Designing an antibody Fv against cyanobacterial PII interaction protein X

The target, PII interaction protein X from Cyanophyceae, has this sequence: MSTETYLNHPNFGLLFRICLVGEGKELFATLYAHRLFFLVSSGPNGLSFEPTGRVEAKQLIEQRLRMIRRTGQQIEYDQLQKAYKQAF

The starting Fv has these heavy chain (HC) and light chain (LC) sequences: VH: QVQLQQPGAELVKPGASVRLSCKASGYTSKFAIYYWVRQRPGQGLQSIGGIYTPDGEANFNERFKTKATLTVDKSSSIAYLQLNSLTSEDSAVYYCTRLEITKTGDGDWYWGQGTLVTVSA VL: DIQMTQTTSSLSASLGDRVTISCRASQDIIKNLNWYQQKPDGTVKLLIYYASKLHSGVSSRFSGSGSGTDYSLTIKNLEQEDIATYFCQQNLMFPYTFGGGTKLEIK

Here is the predicted structure of the unmutated complex.
Amino acid sequence: MSTETYLNHPNFGLLFRICLVGEGKELFATLYAHRLFFLVSSGPNGLSFEPTGRVEAKQLIEQRLRMIRRTGQQIEYDQLQKAYKQAF
Amino acid sequence: QVQLQQPGAELVKPGASVRLSCKASGYTSKFAIYYWVRQRPGQGLQSIGGIYTPDGEANFNERFKTKATLTVDKSSSIAYLQLNSLTSEDSAVYYCTRLEITKTGDGDWYWGQGTLVTVSA
Amino acid sequence: DIQMTQTTSSLSASLGDRVTISCRASQDIIKNLNWYQQKPDGTVKLLIYYASKLHSGVSSRFSGSGSGTDYSLTIKNLEQEDIATYFCQQNLMFPYTFGGGTKLEIK
């Protein structure tokens, strides 16, 4: 499955990808609007955009950073830290 | 399925502040954004700012950054717009709008009937 | 800010007519465009979102089209209740900005 860097939301405009969060879900945030967070997954009718709060989003990113550090994936780690800085 | 209840009118004196309320009723989501919009007589619609219900974070049109304050009371489902240092140029209809965000991320945008604010000595 | 322009400020048409209202954005808004109806009493309703998607409960006489910077709203078979001012709004980038409106009158 190719990784989408950006998705266009009909109500919130462009979203940018932050990270994989497990269970087939990826965390996205709004780029040009009020900072909102969505867990994006594929379903039978296309993409699902489950909203999540700022505190939960931060926790998911920190969990992913810890996992990446344990596996030594430096490129992914650096990319996620950059996205984290951009989102918060 | 969501209704937004706003007071019909407010009469205030120049220099005063006013706090406009917007009560949401019906089937409401935990995830929503209130956006406030004003319309001066004979003019178009102008965004003031928005507030996200789960965290209470607000953003503002730069033009209104010092004029307006936004709050939300999640327990009562009431959003507030406070306008400070009112002048006659602030006389307008102030619309409360609410964008409901479903669990699948669909958005549904509701508008209140507006509150007519009149600033007169 | 993204500027939204509706160059036609008013339109007159007859019952049963088909009209098209135009809206232009100052930059590509990638179909992040809403259409609203404002009745004379001030009531505002969302008609179309994402340039062409019909909002729930809105008559199929309304349709939207466009991409990039150019968008339009079409109203078929005009009815008396369609007397209103129609606004476009971009929702790509906050602050969400509105066109100046097009007032529709029925002859």

The site comprises the target's strand and loop residues from Asn8 to Leu14, Tyr32 to Phe38 and Leu47 to Gly53, with helical Arg54 and Glu56 alongside. Antibody residues carry the prefix HC or LC and are numbered sequentially along each chain; unprefixed residues belong to the target. All structures and binding outcomes are computational estimates, and none has been measured. Each design is compared with the parent sequence, the best obtained up to that point.

Design 1. The HC G107R + LC I30S variant is built from the starting sequence and is predicted to be much the weaker binder. In the parent, the backbone of HC Gly107 in CDR-H3 hydrogen-bonds to Asn11, while LC Ile30 in CDR-L1 bonds through its backbone to Asn8 and lies against Leu14. The variant cannot be placed reliably on the target. Either the added bulky cation or the lost hydrophobic side chain could be responsible.

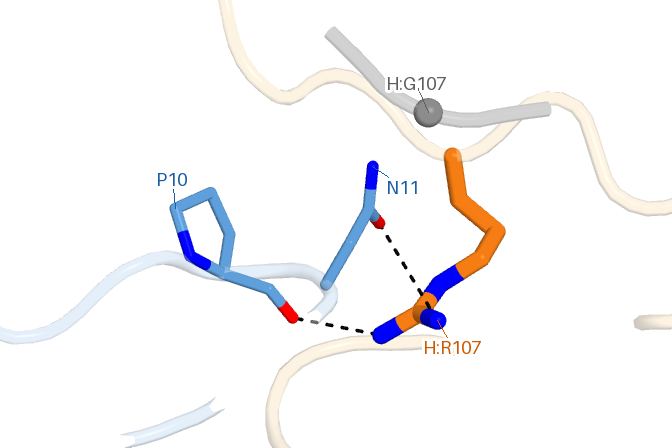
HC G107R beside Pro10 and Asn11, with the old side chain gray, the new one orange and target residues blue. These views use one predicted model apiece and draw its polar contacts as dashes; the discussion ignores those that don't recur across predictions.

Design 2. With HC F31Y + HC E57D in place, predicted binding stays about level. HC Tyr31 in CDR-H1 covers Pro51 and Thr52 as phenylalanine does, so its hydroxyl appears to add little. HC Asp57 in CDR-H2 gains a backbone hydrogen bond to His34, but LC Tyr49 leaves Pro10. The parent is retained.

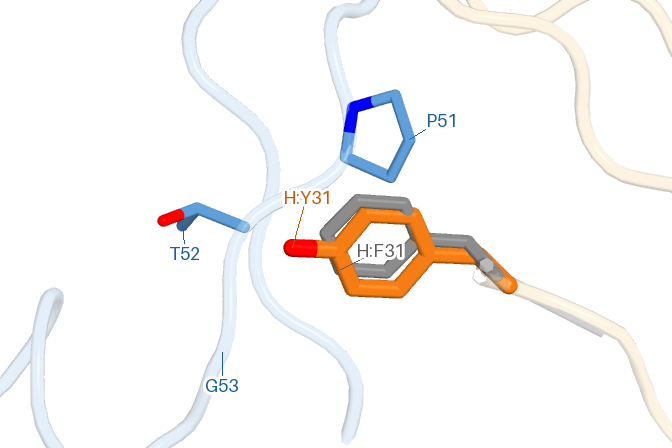
HC F31Y beside Pro51, Thr52 and Gly53.

Design 3. The model's verdict on HC F31W + LC N91D is severely impaired binding. No dependable complex emerges. Tryptophan may be too large for the Pro51 and Thr52 surface. Alternatively, LC Asn91 in CDR-L3 hydrogen-bonds to the backbone of Pro10 and Asn11, and aspartate, lacking the amide NH2, cannot donate to backbone carbonyls. Both mutations are discarded.

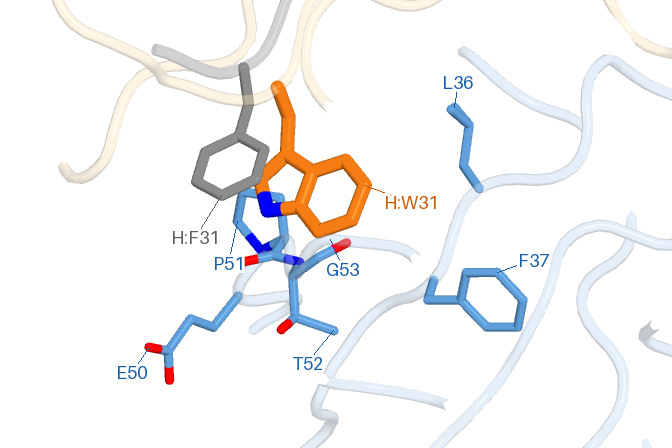
HC F31W, superposed on the parent complex, near Leu36, Pro51 and Thr52.

Design 4. If the antibody is given HC T102M + LC L92W, it will likely bind much as before. LC Trp92 in CDR-L3 rests against Leu14 and Tyr32, which leucine only grazes, while HC Met102 stays at the fringe of Pro51. HC Ile101 also reaches Phe38, and LC Tyr96 reaches Ala33. The extra contact brings no clear predicted gain, and the parent stands.

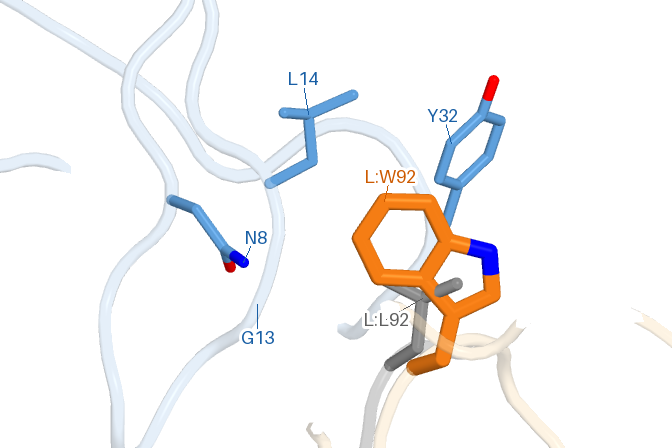
LC L92W beside Asn8, Gly13, Leu14 and Tyr32.

Design 5. In the HC D55N + LC F94Q variant, the modelled interaction is weakened. In the parent, HC Asp55 in CDR-H2 lies just within reach of Arg54, and LC Phe94 in CDR-L3 pairs backbone to backbone with Tyr32. Removing a negative charge near arginine may be costly, but the variant's position on the target is too uncertain to confirm this. Neither mutation is kept.

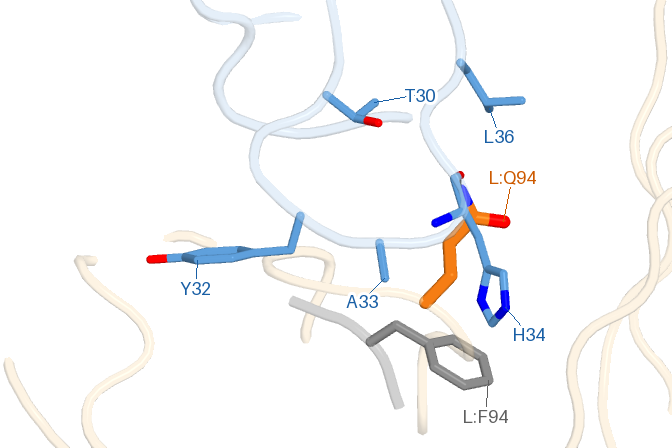
LC F94Q beside Tyr32, Ala33 and His34.

Design 6. The HC I101W + LC L92F variant is predicted to be a stronger binder than its parent. In CDR-H3, HC Ile101 contacts Phe12 and Pro51, whereas tryptophan spans the hydrophobic patch of Phe12, Leu36 and Phe38. LC Phe92 turns leucine's glancing contact into packing against Gly13, Leu14 and Tyr32.

Hydrogen bonds shift too: HC Lys103 pairs with the Phe49 backbone and LC Asn32 gains the backbone of His9 and Pro10, while HC Gly105 releases His9 and Phe49 and HC Gly107 releases Asn11. Better burial of nonpolar surface plausibly contributes, though neither mutation can be credited alone. This becomes the parent sequence.

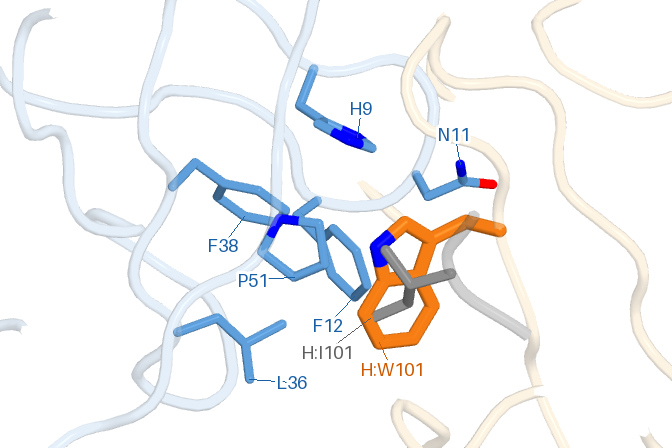
HC I101W beside Phe12, Leu36, Phe38 and Pro51.

Design 7. With HC G107K + LC Y96D in place, predicted binding falls steeply. HC Gly107 and LC Tyr96 both skirt Asn11 in the parent, and the tyrosine also borders Phe12 and Ala33. Introducing charges beside this uncharged surface may carry a desolvation penalty, although no trustworthy structure is available to show it. The parent is unchanged.

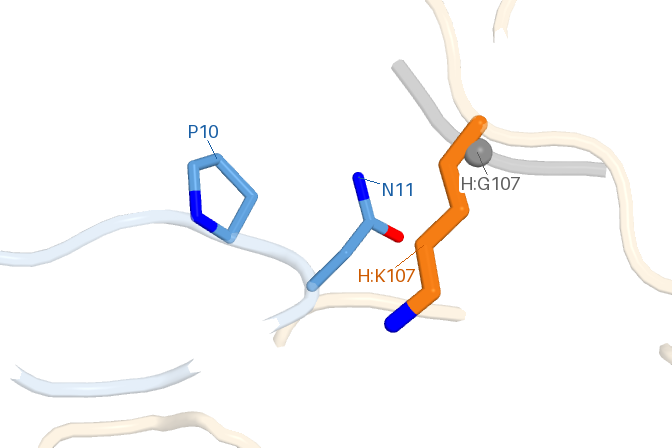
HC G107K, superposed on the parent complex, near Pro10 and Asn11.

Design 8. For HC L99I + HC G107R, the model indicates greatly impaired binding. Again the complex is poorly defined. HC Leu99 in CDR-H3 lies against Phe12, a fit that β-branched isoleucine might disturb. However, a cation at HC 107 is common to designs 1, 7 and 8, making it the likelier suspect, though it is never tested alone. The pair is rejected.

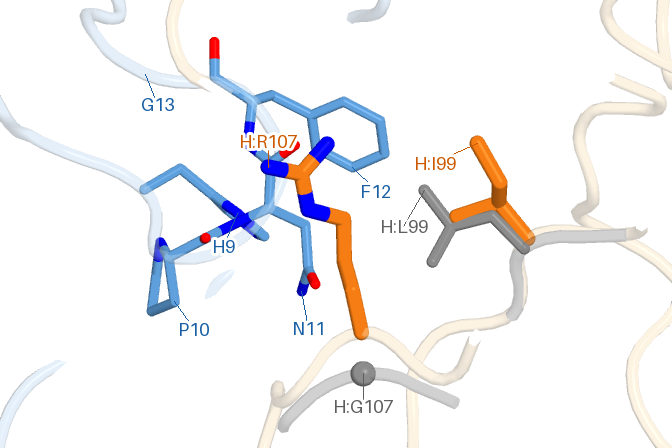
HC L99I + HC G107R, superposed on the parent complex, near Pro10, Asn11 and Phe12.

Design 9. Given HC P54Y + HC D55E, the antibody will likely bind the target better. HC Pro54 in CDR-H2 has no persistent contact, whereas tyrosine settles against Gly53, where the absence of a side chain can let a ring approach closely. HC Glu55, one methylene longer than aspartate, lies along Arg54 and hydrogen-bonds to its backbone. HC Leu99 also gains Asn11. The pair appears to extend the interface, and both mutations enter the parent sequence.

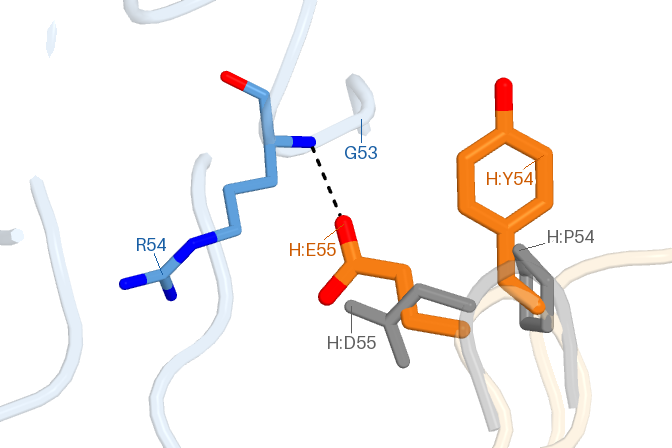
HC P54Y + HC D55E beside Gly53 and Arg54.

Design 10. In the HC A58Q + LC N32L variant, the predicted interaction is weakened. HC 58 in CDR-H2 remains marginal to His34. LC Asn32 in CDR-L1 hydrogen-bonds to Asn8 and the backbone of His9 and Pro10; leucine offers only nonpolar contact with Pro10 and Gly13. LC Ile30 also loses Asn8. New packing elsewhere, including HC Ile33 against Leu36, seems not to repay the lost polar network, and the parent is retained.

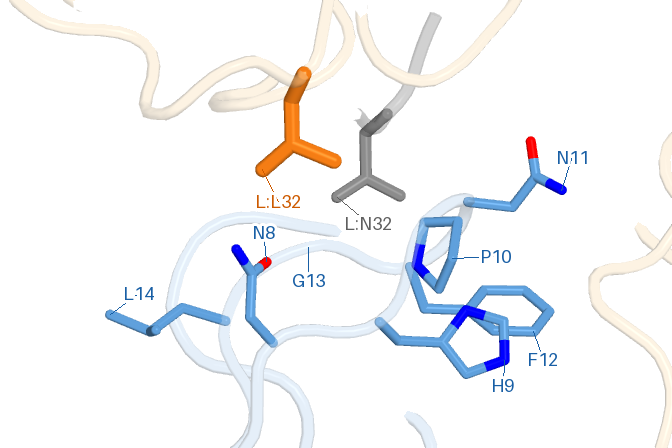
LC N32L beside Asn8, His9, Pro10 and Gly13.

Design 11. The HC T102Y + HC G107L variant is predicted to be neither appreciably stronger nor weaker. HC Tyr102, like threonine, only brushes Phe49. HC Leu107 gains contact with Asn11, while LC Asn91 loses its bond to Pro10. Since leucine fits, the earlier losses with lysine and arginine may reflect their charge or length, or their partner mutations. The parent stays.

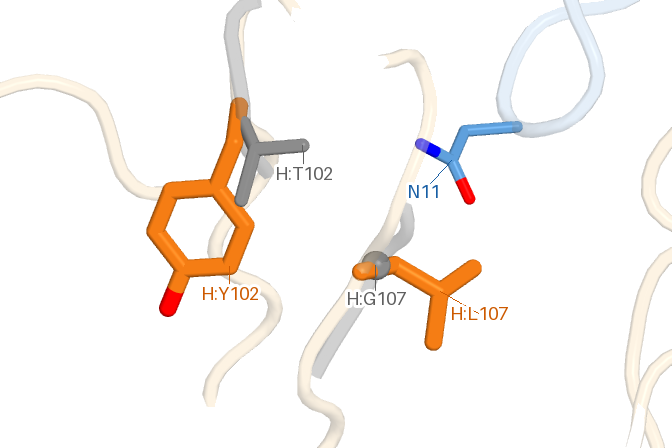
HC T102Y + HC G107L, shown with Asn11.

Design 12. With HC A58Y + LC M93I in place, computed binding drops sharply. HC Tyr58 remains peripheral to His34. LC Met93 in CDR-L3 lies against Tyr32, but the shorter, branched isoleucine makes no lasting contact. LC Phe92 also loses Tyr32, and HC Gly105 loses its bond to Asn11. Uncovering Tyr32 is a plausible cause, although both designs that enlarge HC Ala58 fare worse. Neither mutation is kept.

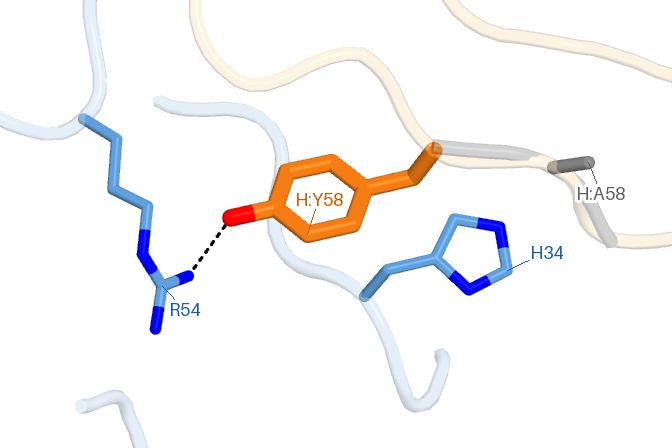
HC A58Y near His34 and Arg54.

Design 13. Modelling of HC W101V + HC G105P indicates improved binding. HC Val101 keeps the contacts with Phe12, Leu36 and Phe38 and adds Pro51, so this patch does not require a large ring. HC Pro105 exchanges glycine's backbone bond to Asn11 for packing against His9, Pro10 and Phe49, and may also stiffen CDR-H3. HC Ile33 gains Leu36, and HC Lys103 gains Glu50. The two mutations, whose effects cannot be separated, pass into the parent sequence.

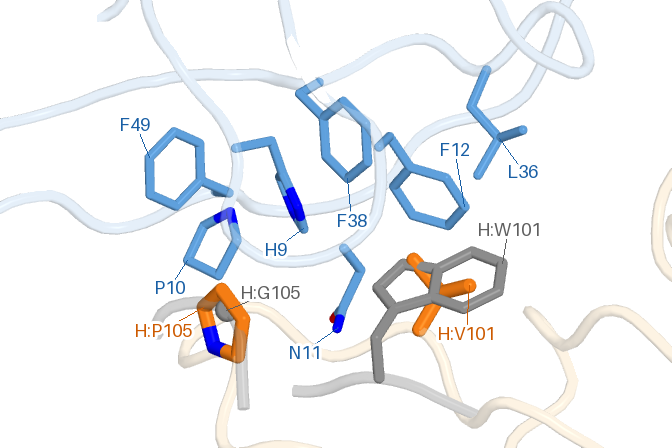
HC W101V + HC G105P beside His9, Pro10, Phe12, Leu36, Phe38 and Phe49.

Design 14. An antibody given HC F31M + HC N59T will likely bind about as well as the parent. HC Met31 still covers Pro51 and Thr52, suggesting that aromaticity is dispensable there. HC Thr59 in CDR-H2 hydrogen-bonds to His34 without asparagine's packing, and HC Ile33, HC Gly50 and HC Glu57 lose their hold on that histidine. These losses have little predicted effect, and the parent is retained.

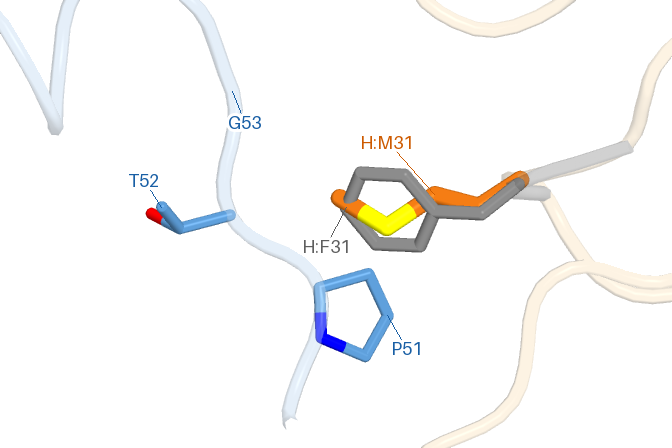
HC F31M beside Pro51, Thr52 and Gly53.

Design 15. In the HC L99M + LC F94G variant, the computed interaction is weakened. HC Met99 preserves leucine's contacts with Asn11 and Phe12, and LC Gly94 preserves the backbone bond to Tyr32. Only the contact of HC Val101 with Leu36 disappears, so the contacts explain little. Glycine may loosen CDR-L3, or methionine may fit less snugly. Both are discarded.

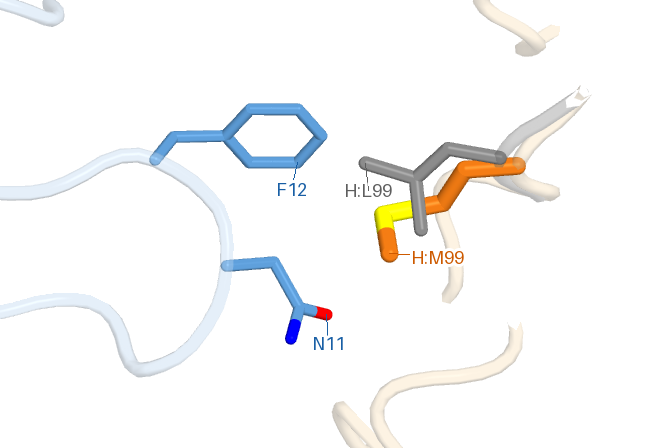
HC L99M beside Asn11 and Phe12.

Design 16. The HC G50A + HC V101S variant is predicted to be by far the weaker binder. It adopts no well-defined position on the target. Small, polar serine probably suits Phe12, Leu36, Phe38 and Pro51 poorly, given that isoleucine, tryptophan and valine are all accommodated. Alanine might also crowd CDR-H2 where the HC Gly50 backbone bonds to His34. The parent stands.

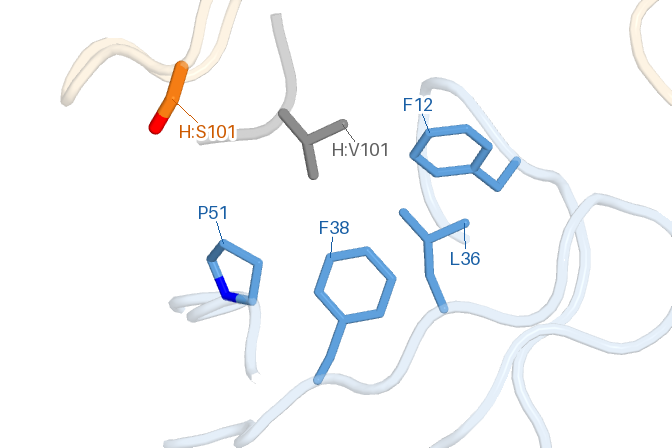
HC V101S, superposed on the parent complex, near Phe12, Leu36, Phe38 and Pro51.

Design 17. With HC E57D + HC K103R in place, predicted binding remains roughly level. Both mutations conserve charge. HC Arg103, like lysine, pairs with the Phe49 backbone and lies against Glu50. HC Asp57 adds side-chain bonding and packing with His34, but HC Ile33 and HC Gly50 lose that residue, an apparently even exchange. Neither mutation is adopted.

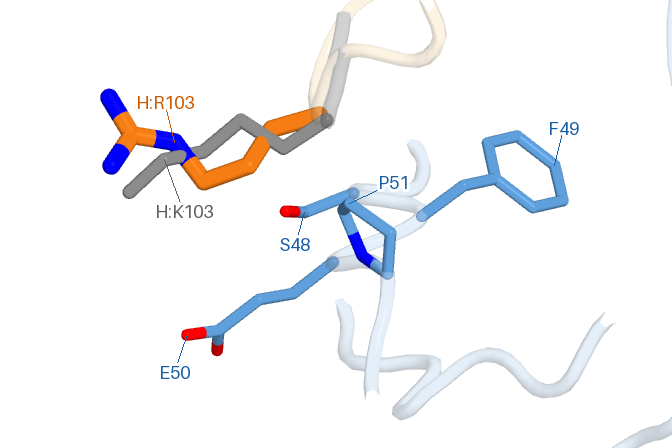
HC K103R beside Ser48, Phe49, Glu50 and Pro51.

The best overall is design 13, predicted to bind far better than the starting Fv, with a confidently modelled interface. Relative to the start, it carries HC P54Y + HC D55E + HC I101V + HC G105P + LC L92F.

Its sequences are: VH: QVQLQQPGAELVKPGASVRLSCKASGYTSKFAIYYWVRQRPGQGLQSIGGIYTYEGEANFNERFKTKATLTVDKSSSIAYLQLNSLTSEDSAVYYCTRLEVTKTPDGDWYWGQGTLVTVSA VL: DIQMTQTTSSLSASLGDRVTISCRASQDIIKNLNWYQQKPDGTVKLLIYYASKLHSGVSSRFSGSGSGTDYSLTIKNLEQEDIATYFCQQNFMFPYTFGGGTKLEIK

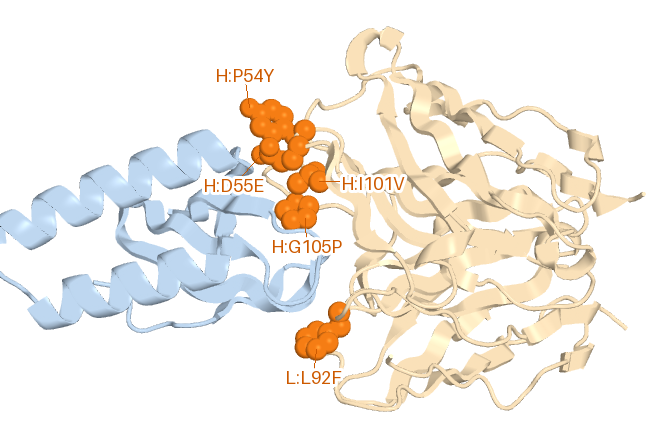
The final complex, with the target pale blue, the antibody pale orange and side chains that differ from the start as orange spheres.

For this target, the predictions favor a hydrophobic center supported by precise hydrogen bonds. HC Leu99 covers Phe12, a nonpolar residue such as valine at HC 101 meets Phe12, Leu36, Phe38 and Pro51, and HC Pro105 fits against His9, Pro10 and Phe49. The Asn8 to Asn11 segment appears to want neutral hydrogen-bonding partners, supplied by LC Asn32, LC Asn91 and LC Tyr50.

Around this center, the models favor LC Phe92 and LC Met93 against Tyr32, HC Ile33 and HC Tyr52 against His34 and Leu36, HC Tyr54 beside Gly53 and Glu56, and HC Glu55 beside Arg54. Phenylalanine, tyrosine or methionine serves at HC 31, and lysine or arginine at HC 103, while enlarging HC 102 brings no evident benefit.

The predictions argue against a cation at HC 107, a small polar residue at HC 101, aspartate at LC 91 or LC 96, and the loss of LC Asn32, LC Met93 or LC Phe94. Because every mutation is tested in a pair, these assignments to single positions remain inferences.